One glutamate, flanked by others in a strongly acidic helix, marks this site on a NUDIX domain-containing protein from Alphaproteobacteria. The binder is a nanobody, and both chains are numbered sequentially. All structures here are predicted, and each substitution's effect is inferred from the modelled interface rather than measured.

Target: MSAPLPAEGPEAEAFAPMGDWSSPGARRGAAVLIHDAAGRVLMQLRDDIDTVAARGQWCLFGGGVEPGESLLEAALRELEEETGLTPPAAGLTPFLRAVSTAPARTRLYVYRLARAVDPAAIRLGEGAGFALLTPAQVARYEIVPFQRPILEHHFANPG

Starting design: EVQLVESGGGLVQAGGSLRLFCAASGFMISRLRTAWLRQAPGKRREWVAYIRRRSRTRYADSVRDRFTISRDNAKNTVSLQMNSLKPEDTAIYFCAALKKFSGWRLNDDSAYSHWGQGTQVTVSS

In silico complex, binder last:
Amino acid sequence: MSAPLPAEGPEAEAFAPMGDWSSPGARRGAAVLIHDAAGRVLMQLRDDIDTVAARGQWCLFGGGVEPGESLLEAALRELEEETGLTPPAAGLTPFLRAVSTAPARTRLYVYRLARAVDPAAIRLGEGAGFALLTPAQVARYEIVPFQRPILEHHFANPG
Amino acid sequence: EVQLVESGGGLVQAGGSLRLFCAASGFMISRLRTAWLRQAPGKRREWVAYIRRRSRTRYADSVRDRFTISRDNAKNTVSLQMNSLKPEDTAIYFCAALKKFSGWRLNDDSAYSHWGQGTQVTVSS
């Protein structure tokens, strides 16, 4: 039997839980899985330096939820800061929630957004780079470990 | 190796101003989320201000409207302009880099990946 999920508000409960929720931390993060009609997903390559978590690995764009922010507000803010993209809020749909394997055990809430991405429109604000990755590239590349099942679930259920 | 070094601390009379600097080496400051924290004698370390990419800033209520955080990418520095200083602003001030998913727990040391050594600010009455 899996451990009971922590009580959360209606916004958080819209995200289906994935993985081990037995010991979630207090911090929340919000991220956006952007996928295009060709089945590619927009991902960030983390800087390989001692000041960042998940050094040199690929991850979804996103970041920490700040005091007074909703999950949606945090997702939109982080997306704009990290990529320059400002999609309408209505395009973001709750997808999955998972707990990071890093020591803080951050609870990550992942929205999905179907859209074409023009690489020339990206204004990268964080990370060493970005790419639209195919499912085959996601399978080959070093992905932040707790996010890999999220991507695999997306590819199995693209909508 | 990434290093953060604070400077500009000193003694100032109440009502005065002081400007702190945080110089980064080994990485571009423009790619960091940088915060100032402070720790008064016998007190817990507390968050003061941070600056994110695209110049978004936030401040603790106790310093809002008196302190201004800014970034100079050409000099690879972040600064904290402190105006209308009060004796309760006396503390060691630290520059630190925030982790990607640290937003809500800014007073928690684990929210930060790297720290400067600190610079003393003393405000006399």
């Amino acid at each position: 039997m899996s451990a009971p999920l922590p009580a959360e508000g209606p916004e958080a409960e819209a995200f289906a839980p994935m993985g081990d929720w037995s010991s979630p931390g207090a911090r929340r993060g919000a991220a956006v899985l952007i996928h295009d009609a060709a089945g590619r997903v927009l991902m960030q390559l983390r800087d390989d330096i001692d000041t960042v978590a998940a050094r040199g690995q690929w991850c979804l764009f996103g970041g920490g939820v700040e005091p007074g922010e909703s999950l949606l507000e945090a997702a939109l803010r982080e997306l704009e800061e990290e990529t320059g993209l400002t999609p309408p809020a209505a395009g973001l749909t709750p997808f999955l929630r998972a707990v990071s394997t890093a020591p803080a055990r951050t609870r990550l809430y992942v929205y999905r957004l179907a859209r074409a991405v023009d690489p020339a429109a990206i204004r990268l604000g964080e990370g060493a780079g970005f790419a639209l990755l195919t499912p085959a590239q996601v399978a080959r590349y070093e992905i932040v470990p707790f996010q890999r099942p999220i991507l695999e679930h997306h590819f199995a259920n693209p909508g | 190796e990434v290093q953060l070094v604070e400077s500009g601390g000193g003694l100032v009379q109440a009502g005065g101003s002081l400007r702190l600097f945080c110089a980064a080496s080994g990485f571009m400051i423009s790619r960091l989320r940088t915060a100032w924290l402070r720790q008064a004698p016998g007190k817990r370390r507390e968050w003061v201000a941070y600056i994110r990419r695209r110049s978004r800033t936030r401040y603790a209520d106790s310093v809002r409207d008196r302190f201004t955080i800014s970034r100079d990418n050409a000099k690879n520095t972040v600064s904290l302009q402190m105006n209308s200083l009060k004796p309760e602003d006396t503390a060691i001030y630290f520059c630190a880099a925030l982790k990607k998913f640290s937003g809500w727990r800014l007073n928690d040391d684990s929210a930060y990946s790297h720290w400067g050594q600190g610079t003393q600010v003393t405000v006399s009455s």

That glutamate is the target's Glu81, met by Arg52, Arg54 and Arg56 of the binder's CDR2. Binder Lys100 and Phe101 in CDR3 lie along a glycine-rich target strand. This nanobody is the first working design.

## Trial 1: Tyr50 and Arg54

Y50K+R54E ranks worse. Binder Tyr50 ordinarily hydrogen-bonds to target Glu66, while Arg54 pairs with target Glu80 and hydrogen-bonds to the backbone of Glu80, Glu81 and Arg123. The variant cannot be placed reliably, but a glutamate beside this acidic helix is probably repelled.

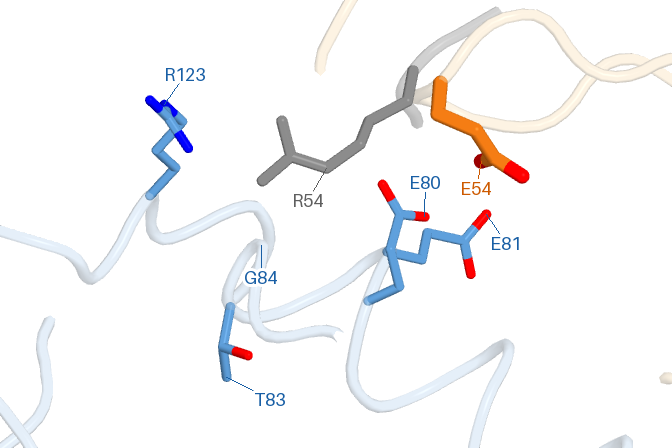
R54E near target Glu80, Glu81 and Arg123, with the old side chain gray, the new one orange and target residues blue. Throughout, dashed lines are the polar contacts of just the one model drawn; the text follows the consensus of the predictions, so the two can differ.

## Trial 2: Arg52 and Lys100

With R52G+K100R, the modelled interaction gets much weaker. Glycine cannot keep Arg52's salt bridges to target Glu66, Glu78 and Glu81. Lys100 reaches target Glu82, Glu126 and the Gly62 backbone, where a broader arginine may fit poorly, though the new pose is uncertain.

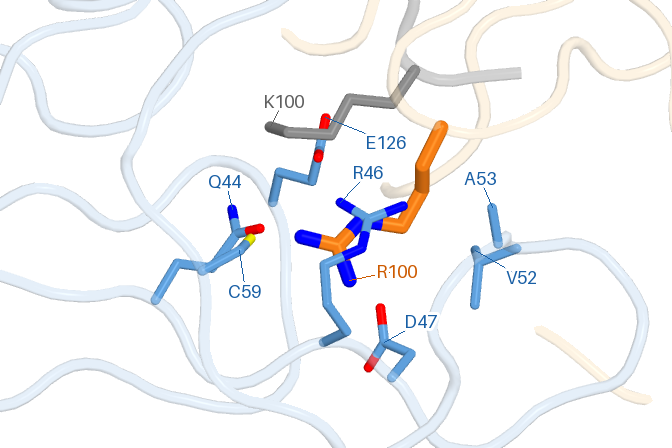
K100R laid onto the earlier design's pose, near target Gln44, Arg46 and Glu126.

## Trial 3: Arg54 and His114

R54T+H114S is expected to be a far weaker binder. Threonine seems too short for Arg54's hydrogen bonds to the target backbone, and serine offers less surface than His114 to target Thr51. No dependable pose emerges, and either loss could matter.

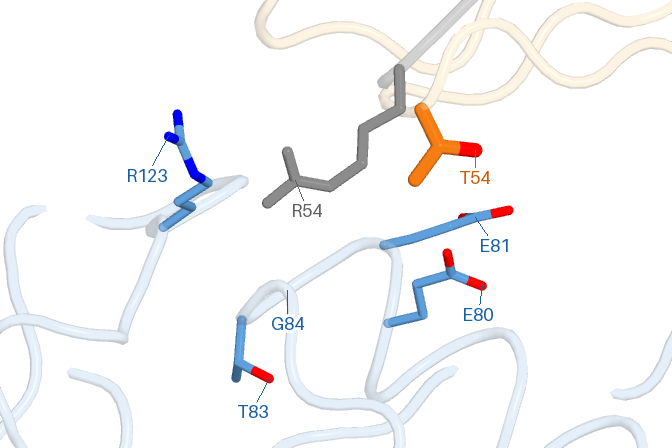
R54T beside target Glu80, Glu81 and Arg123.

## Trial 4: Tyr50 and Arg54

By the model, Y50H+R54H is less likely to bind. The new contacts are unresolved, but histidine, shorter and mostly neutral, may replace neither tyrosine's bond to target Glu66 nor arginine's charge beside Glu80.

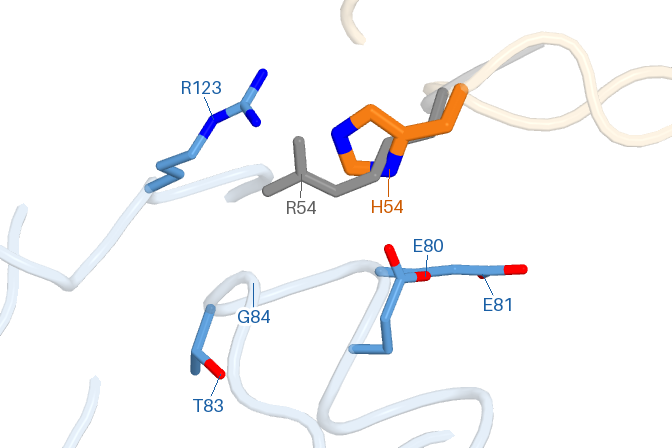
R54H with target Glu80, Glu81 and Arg123.

## Trial 5: Arg33 and Arg56

The modelled interaction gets weaker with R33V+R56Y. In the working design, Arg33 forms salt bridges with target Glu78, Glu82 and Glu126, and Arg56 with Glu80 and Glu81. Neutral replacements forfeit that attraction, which may explain why the variant finds no clear position.

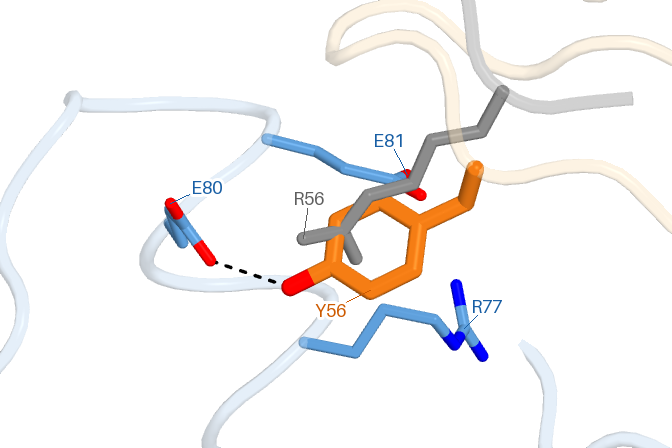
R56Y beside target Arg77, Glu80 and Glu81.

## Trial 6: Phe27 and Arg31

F27R+R31E is expected to be a weaker binder. In CDR1, Phe27 rests against target Asp47 and Ile49, while Arg31 pairs with Asp47 and bonds to the Gly127 backbone. The new geometry is uncertain, but reversing the charge near Asp47 plausibly turns attraction into repulsion.

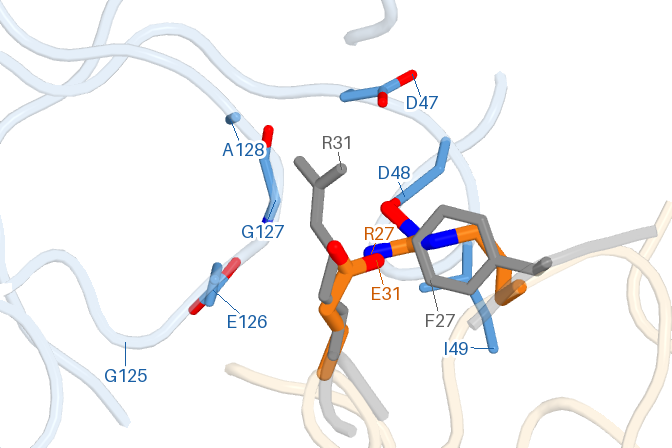
F27R and R31E near target Asp47, Ile49 and Gly127.

## Trial 7: Arg31 and Arg54

R31E+R54G ranks far worse. The same reversal near target Asp47 now accompanies removal of the side chain that grips the acidic helix's backbone. Glycine may also loosen CDR2, though there is no trustworthy pose to check.

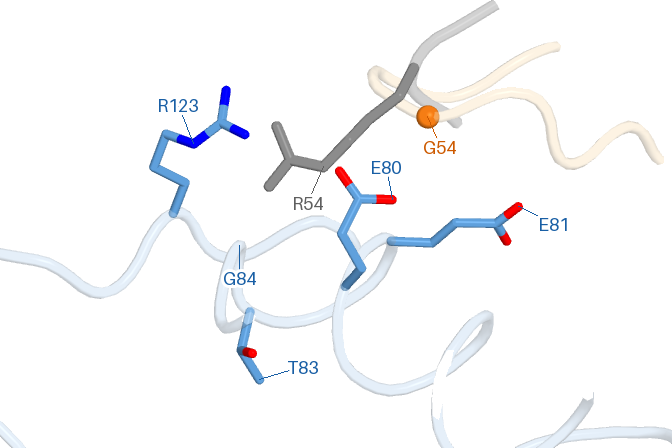
R54G next to target Glu80, Glu81 and Arg123.

## Trial 8: Arg33 and Lys100

The model finds R33N+K100R much less likely to bind. Both original residues form salt bridges with target Glu82 and Glu126, and the variant's contacts are unknown. Both variants carrying K100R fare badly, but each also loses an arginine, so its own effect remains open.

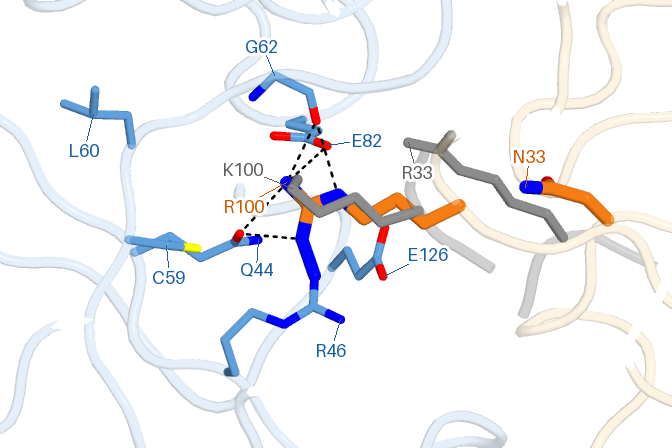
R33N and K100R among target Arg46, Gly62, Glu82 and Glu126.

## Trial 9: Arg33 and Phe101

R33H+F101Y ranks worse. Histidine probably gives up Arg33's salt bridges, while tyrosine adds a hydroxyl to a ring lying against target Gly29, Gly62, Gly63, Thr106 and Leu108. Burying that polar group could be costly, although its placement is unsettled.

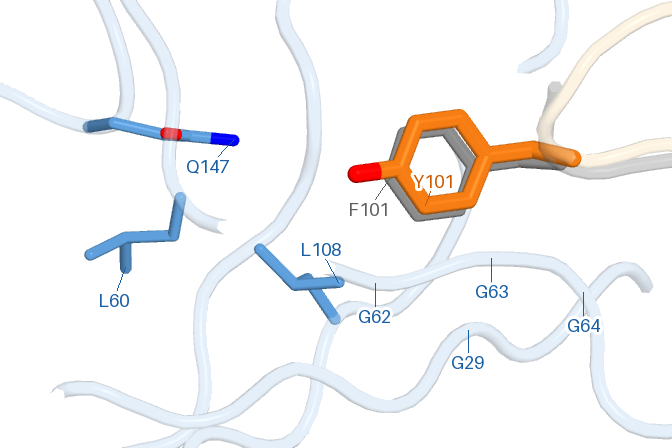
F101Y near target Gly29, Gly62, Gly63 and Leu108.

## Trial 10: Arg53 and Phe101

R53T+F101W is expected to be a stronger binder and becomes the working design. Thr53 still touches target Gly125 but loses arginine's hydrogen bond there and its contact with Glu126. Trp101 covers target Gly29, Gly62, Gly63 and Leu108, leaving Thr106.

Glycines expose flat backbone that may suit a broader ring, though neither substitution is tested alone. Elsewhere, the backbone of binder Val2 gains a hydrogen bond to target Asp50, and Arg54 settles against target Arg123.

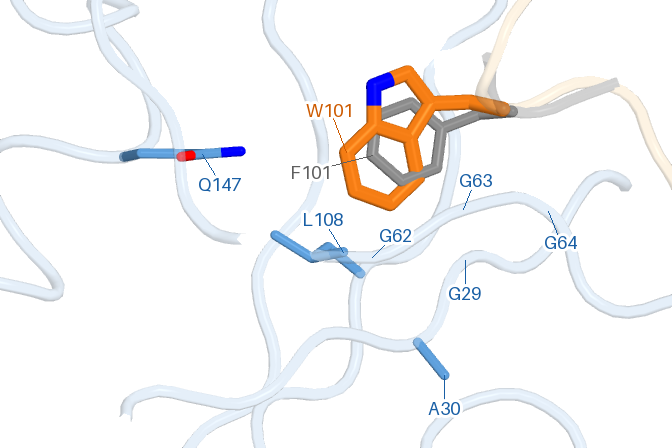
F101W near target Gly29, Gly62, Gly63 and Leu108.

## Trial 11: Arg33 and Arg54

Against the new working design, R33L+R54K ranks far worse and yields no reliable pose. Leucine cannot pair with the target glutamates around Arg33. Lysine keeps Arg54's charge but lacks its branched tip, which may be needed to span the backbone of target Glu80, Glu81 and Arg123.

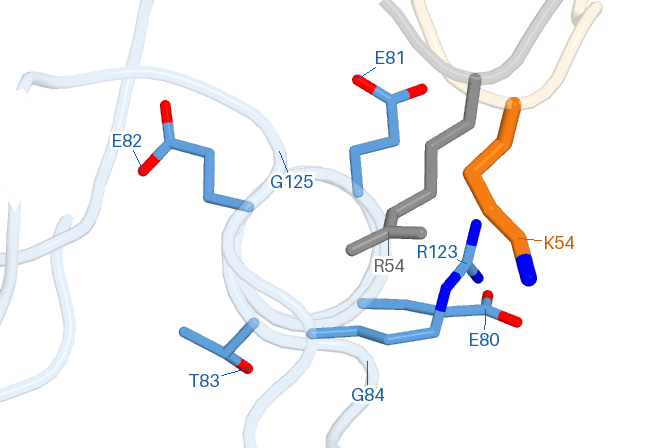
R54K beside target Glu80, Glu81 and Arg123.

## Trial 12: Arg54 and Trp101

R54S+W101N makes the modelled interaction much weaker. Small polar residues replace both the arginine on the target's helix and the ring on its glycines. Their positions are unclear, but both footholds are probably lost.

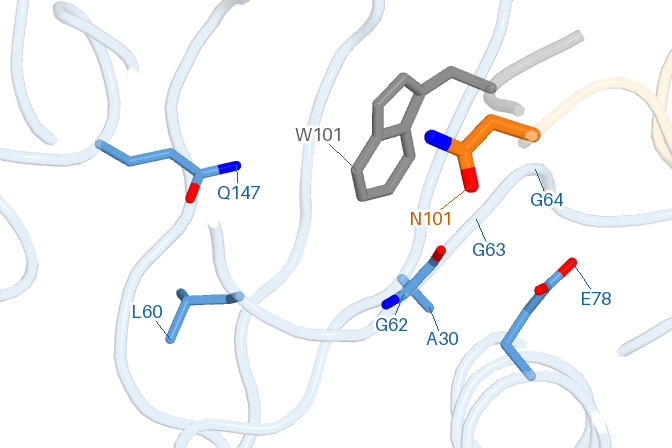
W101N near target Gly62, Gly63 and Gly64.

## Trial 13: Arg56 and Trp101

R56Y+W101L is far less likely to bind, by the model. Tyrosine cannot reproduce Arg56's salt bridges with target Glu80 and Glu81. Leucine is hydrophobic but neither broad nor flat, so it may cover the target's glycines poorly, though no convincing pose confirms this.

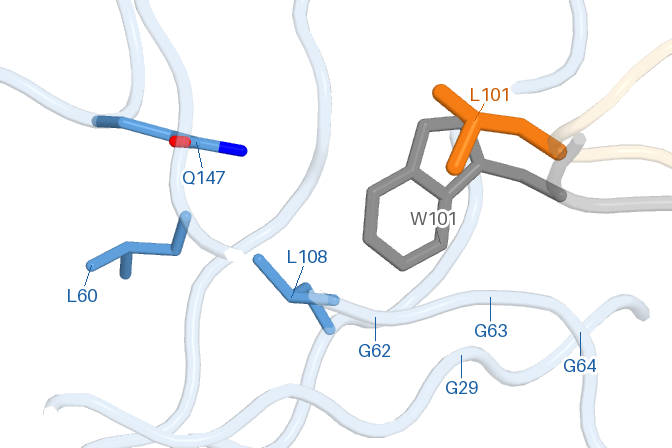
W101L with target Gly29, Gly62, Gly63 and Leu108.

## Trial 14: Trp104 and Ser110

With W104D+S110D, the modelled interaction gets much stronger, and both substitutions join the working design. Asp110 forms a salt bridge with target Arg27 where serine offers a hydrogen bond. Asp104 keeps tryptophan's contact with target Pro67 but leaves Ala26, and its backbone bonds to Arg27 instead of Val65.

Binder Arg105 now touches target Ala26 and bonds through its backbone to Arg27, while Val2 loses its bond to target Asp50. The gain plausibly comes from this reorganization around a positive residue in an otherwise largely acidic site.

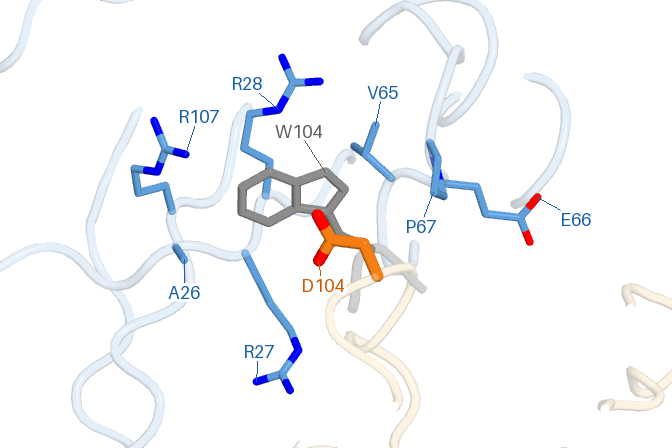
W104D near target Ala26, Arg27, Val65 and Pro67.

## Trial 15: Lys100 and Asp110

K100T+D110W ranks far worse. Thr100 hydrogen-bonds to target Glu126 but loses lysine's salt bridge with Glu82 and its bonds to Gln44, Gly62 and Gly64. Trp110 leans on target Arg27 and Ala104 without pairing charges, and binder Asp104 and Arg105 lose their bonds to Arg27. New contacts, including a salt bridge from binder Arg31 to target Asp47, apparently do not compensate.

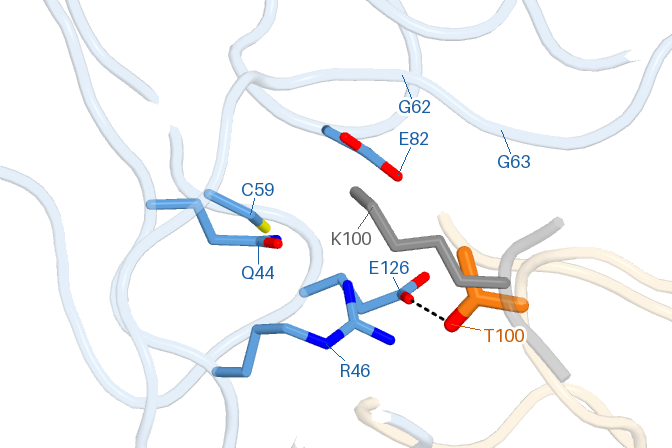
K100T among target Gln44, Gly62, Glu82 and Glu126.

## What the predictions favor

The best design comes from trial 14, carries R53T+F101W+W104D+S110D and ranks far better than the start, with a confidently predicted interface.

Final design: EVQLVESGGGLVQAGGSLRLFCAASGFMISRLRTAWLRQAPGKRREWVAYIRTRSRTRYADSVRDRFTISRDNAKNTVSLQMNSLKPEDTAIYFCAALKKWSGDRLNDDDAYSHWGQGTQVTVSS

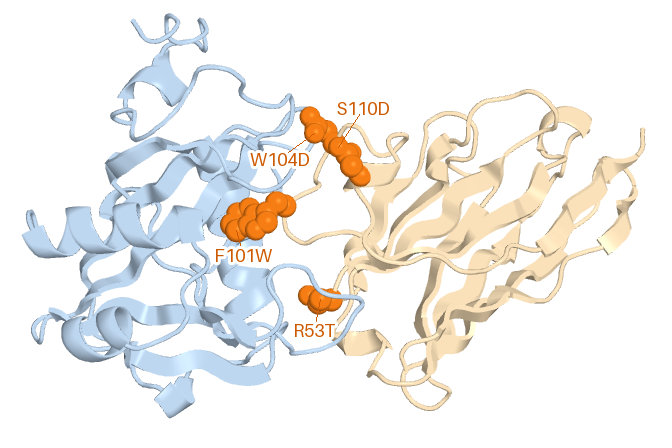
The final complex, with the target pale blue, the binder pale orange and side chains that differ from the start as orange spheres.

The predictions favor long, positive binder side chains facing the target's glutamates: arginines at 33, 52 and 56, and lysine at 100. They also favor Arg54 against the target backbone, since every variant replacing it ranks worse. Position 101 appears to want a broad aromatic ring over the target's glycines, while 53 tolerates threonine. Near target Arg27 the charge preference reverses, favoring aspartates at binder positions 104 and 110.

Because the substitutions come in pairs, each single-position preference is an inference. Together they advise against shortening or neutralizing the basic residues facing the acidic helix, placing acids opposite acids, or shrinking the ring at 101.